Client: A phenylalanine on one of the target's helices stands out, with several nanobody side chains gathered around it. The target is a plasmid maintenance system killer protein from Bacteriovoracales, possibly a single domain of it.

Target: MFKVVLTKKCSNNLVKQKKEGSLSDDDFILIRTWISEMSIFGPDYIESCGNWNDHELKGDRIGQRSSSFSSGGRIIYKVKNNKIEISVVKITAEHN

Starting nanobody: QVQLQESGGGLVMTGGSLRLSCAVSGRILSSTVMAWFRQAPGKEREFVSGMIWSIGRKYSADSVKDRFTISRDKTKNTVYLQMNSLKPEDTAVYYCAASTVTLDVDLAEIEKETYWGQGTQVTVSS

This is the structural model for those sequences.
Amino acid sequence: MFKVVLTKKCSNNLVKQKKEGSLSDDDFILIRTWISEMSIFGPDYIESCGNWNDHELKGDRIGQRSSSFSSGGRIIYKVKNNKIEISVVKITAEHN
Amino acid sequence: QVQLQESGGGLVMTGGSLRLSCAVSGRILSSTVMAWFRQAPGKEREFVSGMIWSIGRKYSADSVKDRFTISRDKTKNTVYLQMNSLKPEDTAVYYCAASTVTLDVDLAEIEKETYWGQGTQVTVSS
């Protein structure tokens, strides 16, 4: 099993996005589902399942991965052994 | 609080089939992941197969993916593992697990609870 954590910056930004209404209740359901799947199945599953459109990031975010929980919603994270560290949860600029 | 009870284990010949059941007591949240793990003597507990309770999305370890099928019956609050073409190396205690995640949206804190059943023995004889 894998331990999923948030960076302090990510945690603070989630609080702000909740207060501003930038993330819906449905978005939080999808984020919770991702955390559950990652915790039990692990990053190889997330990478291969296709449902999260998971891929490696390049450039300034080399060594990190992105999963999509909605058309504009992204979870950006890195894997260190059995620890998964979420650095960003965001809605992309296309209309958020 | 969630309680899990496995059943359906037993002795079976190589090539045979078994169906394991995991009865779930308590509330199952939509984000809950249900899974089967197994532990053979002298080995570490290993993932076998799992599914997301709400949407039924499945994942199985490569060693069993073409022989074992996880399913659930929401009306009976029960998860199943259909095991076909059993081999002696499938001999193990099989555990049902439920992982439920709570993300406190006001504090942005992750809380994960994982519940385990007591296990059911599966023995595959040659």
């Amino acid at each position: 099993m894998f331990k999923v954590v948030l960076t302090k910056k990510c945690s603070n930004n989630l609080v702000k996005q909740k207060k501003e209404g930038s993330l819906s209740d449905d978005d939080f359901i999808l984020i919770r589902t991702w955390i559950s799947e990652m915790s039990i199945f692990g990053p190889d599953y997330i990478e291969s399942c296709g449902n999260w459109n998971d891929h490696e990031l390049k450039g300034d975010r080399i060594g990190q991965r992105s999963s999509s929980f909605s058309s504009g919603g992204r979870i950006i994270y890195k894997v260190k052994n059995n620890k998964i560290e979420i650095s960003v949860v965001k809605i992309t600029a296309e209309h958020n | 609080q969630v309680q899990l009870q496995e059943s359906g284990g037993g002795l079976v010949m190589t090539g045979g089939s078994l169906r394991l059941s995991c009865a779930v007591s308590g509330r199952i949240l939509s984000s809950t992941v249900m899974a089967w793990f197994r532990q053979a003597p002298g080995k570490e507990r290993e993932f076998v197969s799992g599914m997301i309770w709400s949407i039924g999305r499945k994942y199985s370890a490569d060693s069993v993916k073409d022989r074992f099928t996880i399913s659930r019956d929401k009306t009976k609050n029960t998860v199943y593992l259909q095991m076909n073409s059993l081999k002696p190396e499938d001999t193990a205690v099989y555990y049902c697990a439920a992982s439920t995640v709570t993300l406190d949206v006001d504090l942005a804190e992750i809380e994960k609870e994982t519940y385990w059943g007591q296990g059911t023995q599966v023995t595959v004889s040659s």

Consultant: That is target F41, met by binder V33, F47, I52 and Y59, numbered sequentially rather than by an antibody scheme. The binder's long CDR3 loop runs past target R32 and I35 to the strand holding V4 and L6. Every structure and outcome here is computed, and none is measured.

Client: What about S to T at position 30, R to T at 57 and A to N at 108?

Consultant: That candidate is predicted to be deleterious, so the start remains our template, the design each candidate builds on. There, binder A108 lies against target S11 and L14, R57 meets target N51, and S30 grazes target I29. Asparagine may crowd the alanine's spot, but no reliable complex emerges to confirm it.

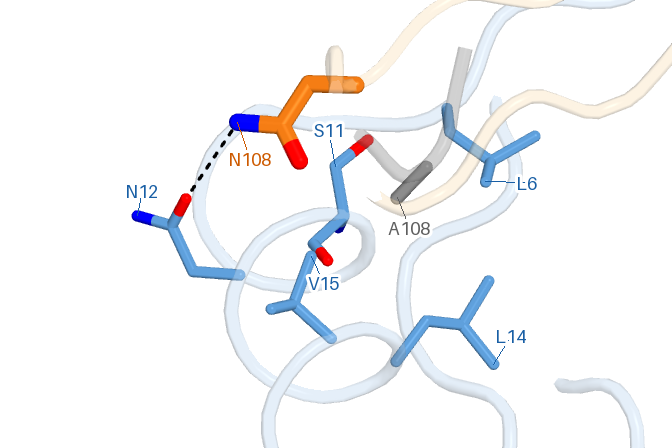
A to N at position 108 near target S11 and L14, with the old side chain gray, the new one orange and target residues blue. Each close-up shows one of several predicted models, with close polar atoms joined by dashes; only those that persist from model to model count as bonds in the text.

Client: And I to R at position 52, L to I at 103 and K to L at 112?

Consultant: More likely to bind, by the model, and all three swaps enter the template. In CDR2, R52 gives up target F41 but reaches T33 and forms a salt bridge with E37. Binder 103 trades target F28 for I35, while 112 stays against target S39. The charge pair is a plausible contributor, though it isn't isolated.

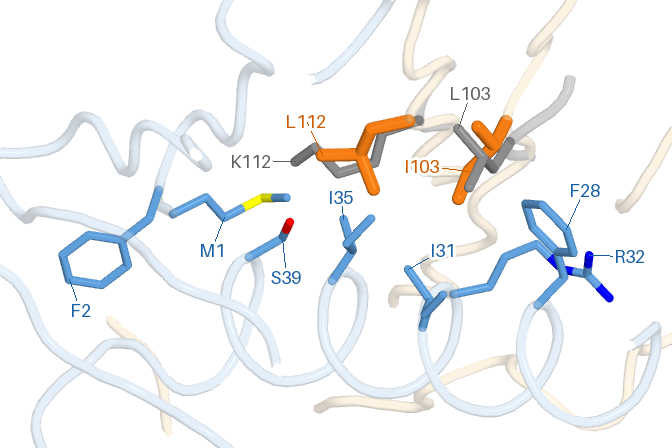
L to I at position 103 and K to L at 112, with target R32, I35 and S39.

Client: V to F at position 33, V to M at 101 and L to G at 112?

Consultant: Those are predicted to be deleterious. F33 keeps target I40 and F41 but loses S36 and E37. M101 leaves target R32, I35 and S36 for S39, which binder G112 no longer holds. The compact valines may fit this helix better than larger side chains.

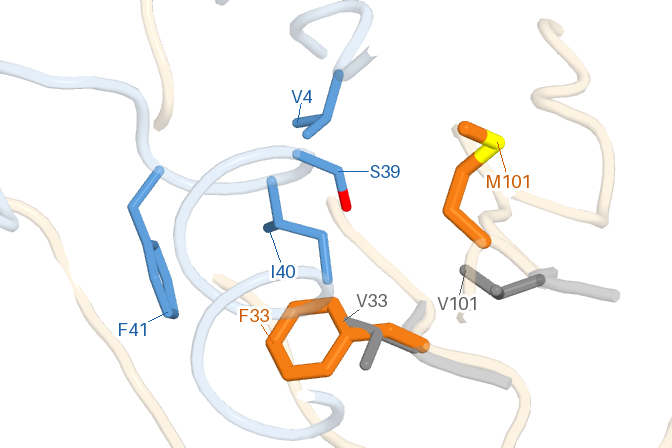
V to F at position 33 and V to M at 101 near target S39, I40 and F41, with the old binder laid onto the new pose.

Client: Y to V at position 59 with I to V at 110?

Consultant: The prediction is neutral, and the template stands. V59 still reaches target F41 and Y45, suggesting a ring is dispensable. V110 keeps only target L6, losing V4, V5 and I35, but new hydrogen bonds elsewhere, to target N51 and S36, may compensate.

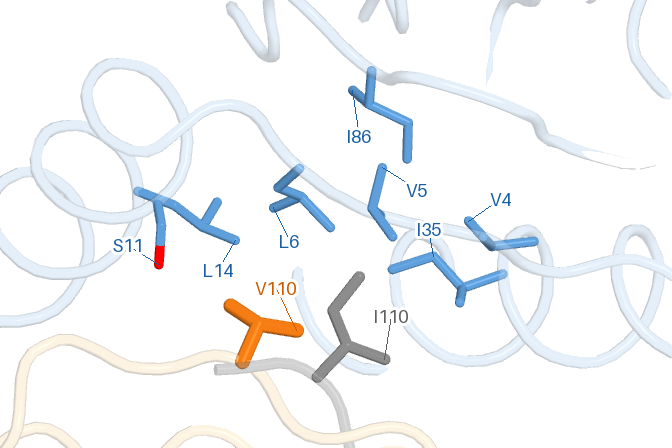
I to V at position 110, with target V4, V5, L6 and I35.

Client: How about G to R at position 50 and I to W at 103?

Consultant: By the model, that candidate is less likely to bind. Where glycine only skims target F41, R50 meets target F41, Y45, N51 and E37. W103 moves from target R32 and I35 to L6, L14 and I31. However, binder V33 and F47 both lose target I40, so the added bulk may disturb existing packing.

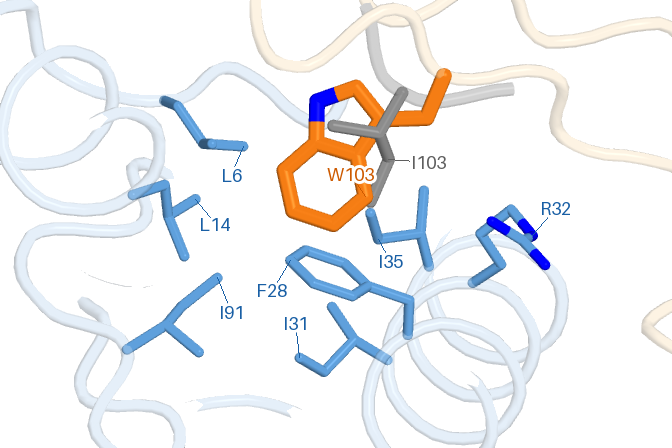
I to W at position 103, with target L6, L14, I31, R32 and I35.

Client: V to R at position 33 and Y to Q at 59?

Consultant: The pair is predicted to be strongly deleterious. It yields no dependable pose, but in the template both positions contact target F41, and V33 also touches target I40. Burying a long, charged side chain against those hydrophobic residues is probably costly.

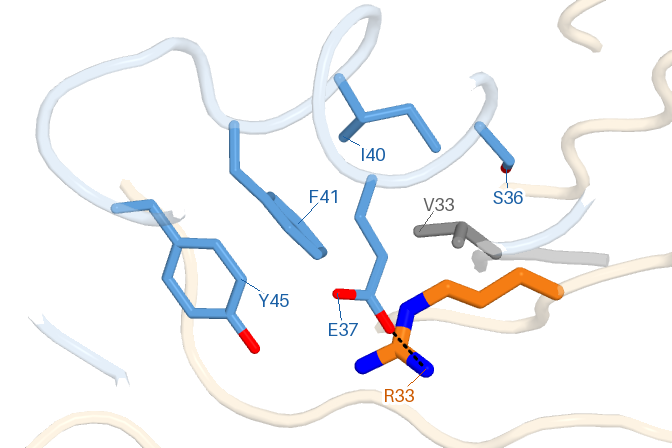
V to R at position 33, with target S36, E37, I40 and F41.

Client: And S to G at position 30 with V to R at 33?

Consultant: Far less likely to bind, by the model, again without a trustworthy placement. Binder Y59 is intact here, and S30 has little contact to lose, so suspicion falls on the shared arginine, despite the nearby negative charge of target E37.

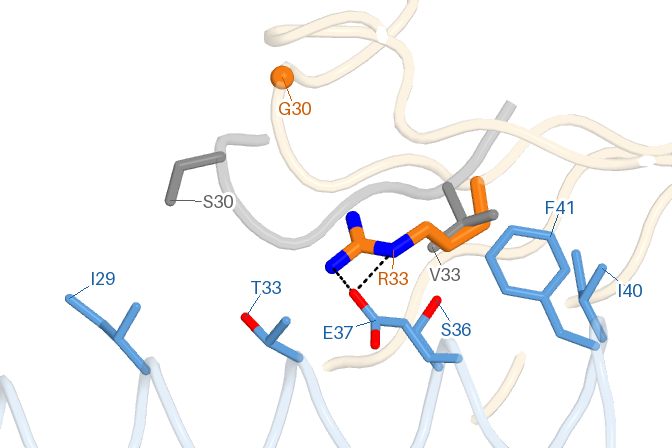
V to R at position 33 and S to G at 30, with target I29, E37, I40 and F41.

Client: G to R at position 50 with D to Q at 106?

Consultant: This combination is predicted to be deleterious. Neither residue at 106 holds the target steadily. R50 lies against target F41 and hydrogen-bonds to Y45, yet binder V33 and F47 again lose target I40. That repetition suggests filling the space left by glycine costs more than it adds.

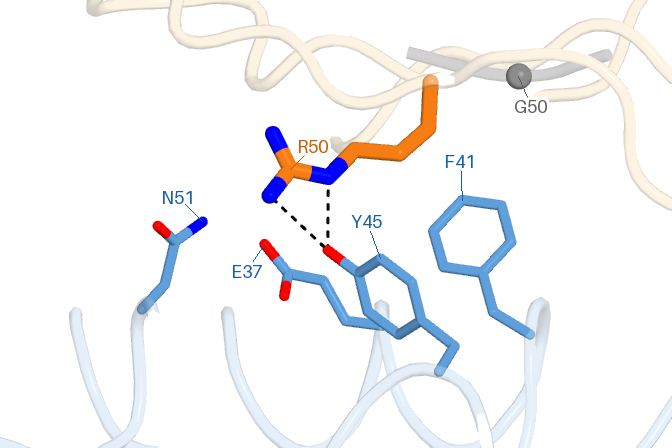
G to R at position 50, with target E37, F41, Y45 and N51.

Client: What of R to I at position 52, Y to F at 59 and S to G at 99?

Consultant: The model makes it less likely to bind. I52 touches target E37 but cannot pair with its charge, and binder R57 takes over the salt bridge. G99 retains only a glancing contact with target I40, while F59 preserves the tyrosine's partners. Either 52 or 99 could explain the decline.

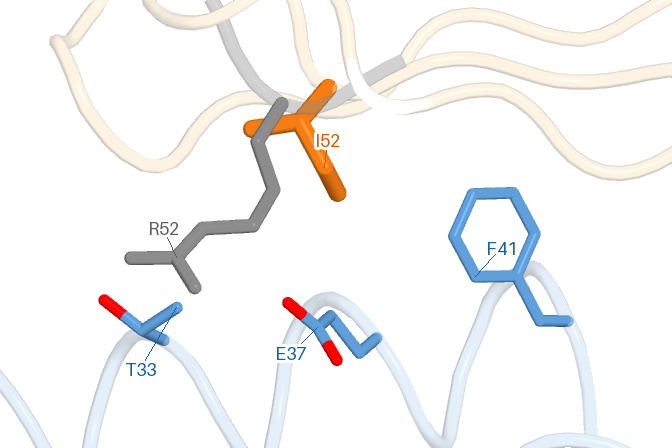
R to I at position 52, with target T33, E37 and F41.

Client: G to M at position 50, Y to I at 59 and I to Q at 103?

Consultant: A large deleterious effect is predicted. With no credible pose, contacts can't settle why. Methionine may crowd target F41, and glutamine puts a polar group where isoleucine meets target I35.

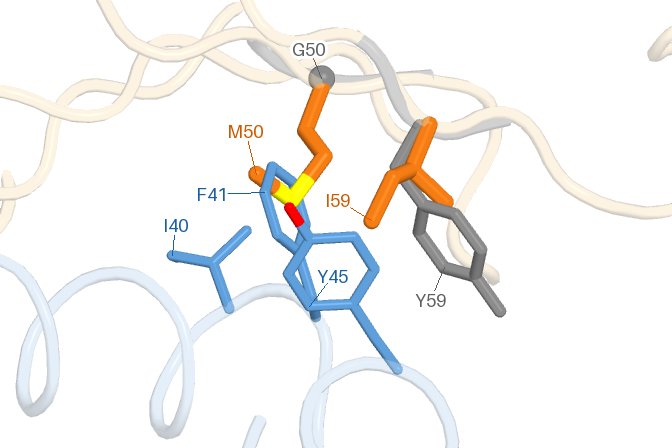
Y to I at position 59 and G to M at 50 near target I40, F41 and Y45, with the variant laid onto the template's pose.

Client: S to A at position 99 and T to I at 114?

Consultant: These are predicted to be strongly beneficial, and both join the template. Their partners are unchanged: target I40 for binder 99, and target M1 for 114. Each swap removes a hydroxyl beside a hydrophobic side chain, which plausibly lowers the cost of shedding water. Neither can be credited alone.

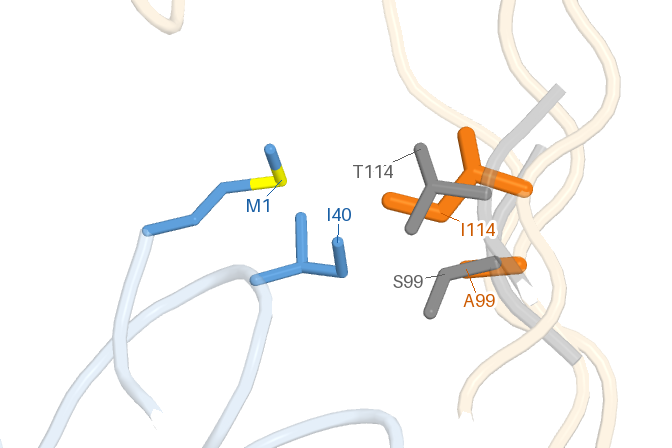
S to A at position 99 and T to I at 114, with target M1 and I40.

Client: R to F at position 52 and I to T at 110?

Consultant: Binding becomes far less likely, by the model. F52 touches target T33, E37 and F41 but forfeits the salt bridge. T110 gains a hydrogen bond to the backbone of target V4 while losing V5 and L6. Both seem mismatched: a nonpolar ring beside an acid, and a hydroxyl in a greasy patch.

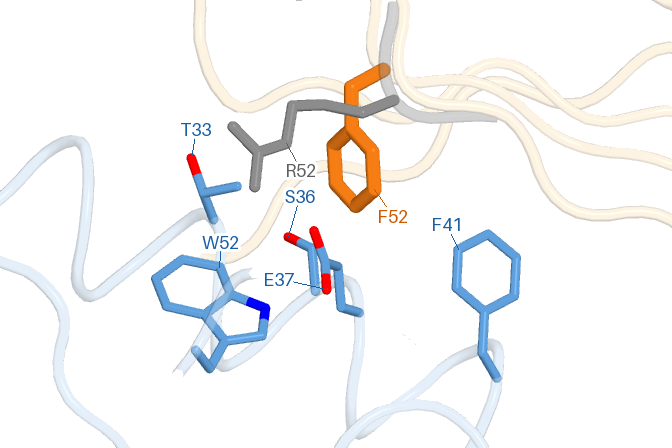
R to F at position 52, with target T33, E37 and F41.

Client: T to Y at position 102, L to T at 107 and I to L at 110?

Consultant: Together they are predicted to be neutral, so none is adopted. L110 keeps target V4, V5, L6 and I35, as suits a similarly sized hydrophobe. Position 102 only brushes target R32 either way, and T107 just reaches target S11 and V15.

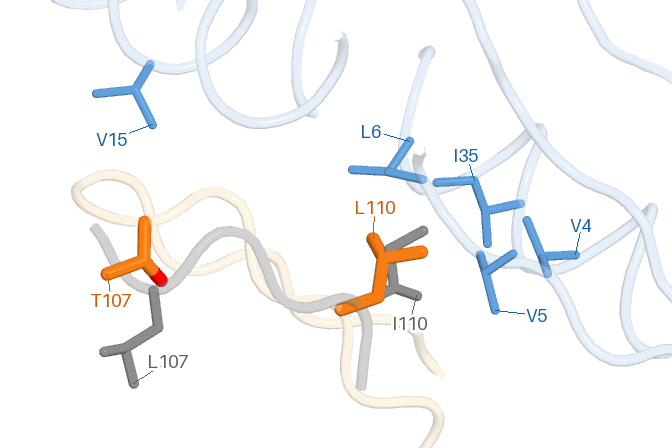
I to L at position 110 and L to T at 107, with target V4, L6, V15 and I35.

Client: S to N at position 31, V to M at 33 and V to N at 101?

Consultant: That set is predicted to be severely deleterious. N31 loses the serine's close fit against target R32 and T33. N101 hydrogen-bonds to target S36 but lets go of R32, while M33 keeps the valine's partners. Looser packing along the helix may be responsible.

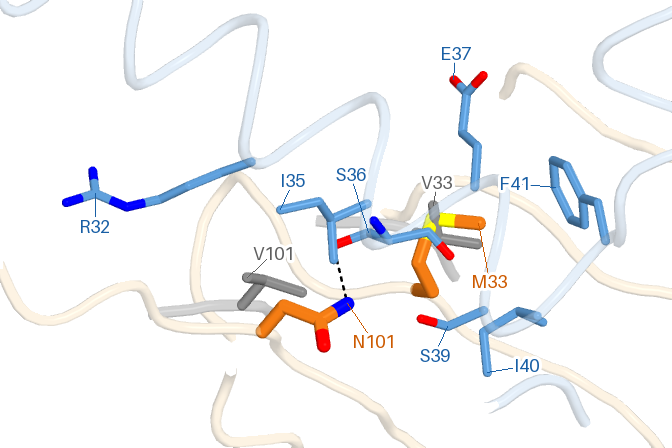
V to M at position 33 and V to N at 101, with target R32, I35, S36 and F41.

Client: R to K at position 52 and L to M at 112?

Consultant: Much less likely to bind, by the model, however conservative it looks. M112 still meets target S39, and K52 still meets target T33, but the salt bridge to target E37 disappears. Positive charge alone seems insufficient, and arginine's reach and broad hydrogen-bonding tip may matter.

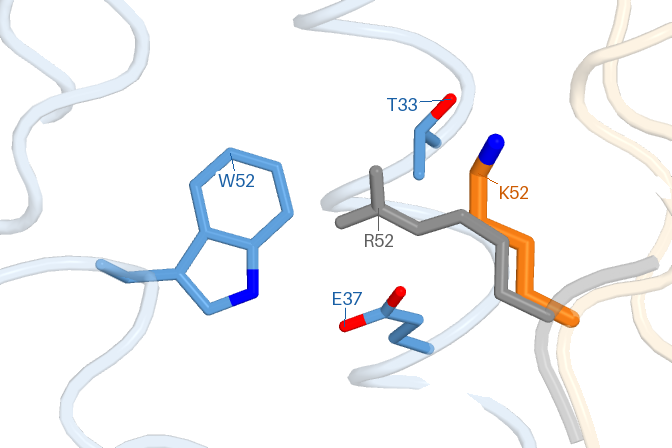
R to K at position 52, with target T33, E37 and W52.

Client: L to T at position 107 and A to G at 108?

Consultant: The pair is predicted to be beneficial and is carried forward. G108 loses the alanine's packing against target S11 but keeps the backbone hydrogen bond. T107 skims target S11 and V15, where leucine has no stable contact. The contacts don't explain the gain, though glycine may let the loop bend more easily.

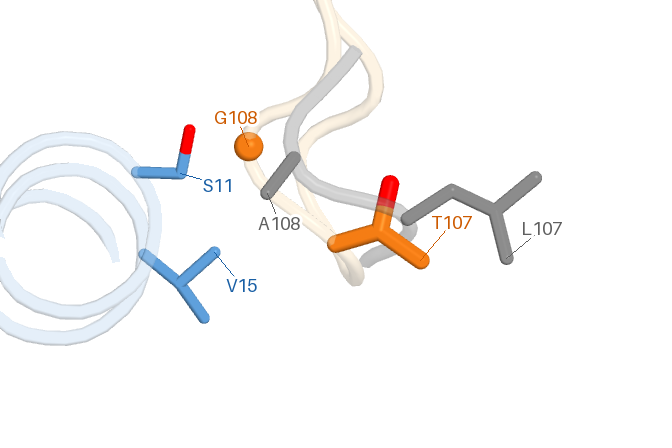
A to G at position 108 and L to T at 107, with target S11 and V15.

Client: Which design comes out best overall?

Consultant: That last template, which the model rates far more likely to bind than the start, with a confidently predicted interface. It carries R52, A99, I103, T107, G108, L112 and I114.

Final nanobody: QVQLQESGGGLVMTGGSLRLSCAVSGRILSSTVMAWFRQAPGKEREFVSGMRWSIGRKYSADSVKDRFTISRDKTKNTVYLQMNSLKPEDTAVYYCAAATVTIDVDTGEIELEIYWGQGTQVTVSS

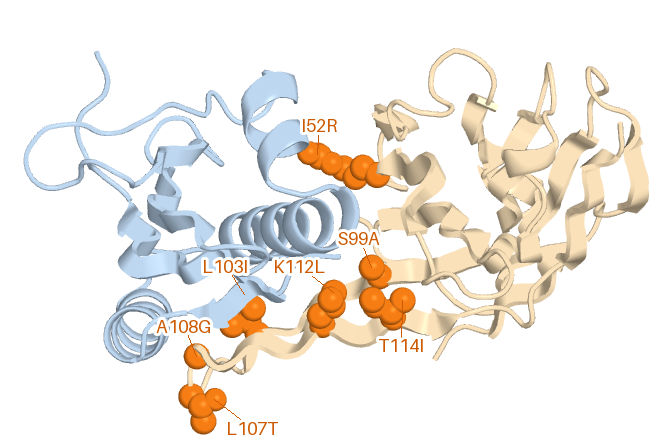
The whole final complex, with the target pale blue, the binder pale orange and side chains that differ from the start as orange spheres.

Client: So what does this target want from a binder?

Consultant: The predictions favor hydrophobic cover over target M1, I40 and F41, supplied by binder V33, F37, F47, Y59, A99 and I114, with arginine at 52 pairing with target E37. Along CDR3, they favor branched hydrophobes at 101 and 103 near target R32, isoleucine or leucine at 110 against the target's strand, and a small residue at 108 whose backbone bonds to target S11. Valine appears tolerable at 59 and 110.

They disfavor large or charged side chains at binder 33, bulk at 50, replacing R52, and polar residues at 101, 103 or 110. Because the swaps come in groups, each of these preferences remains an inference.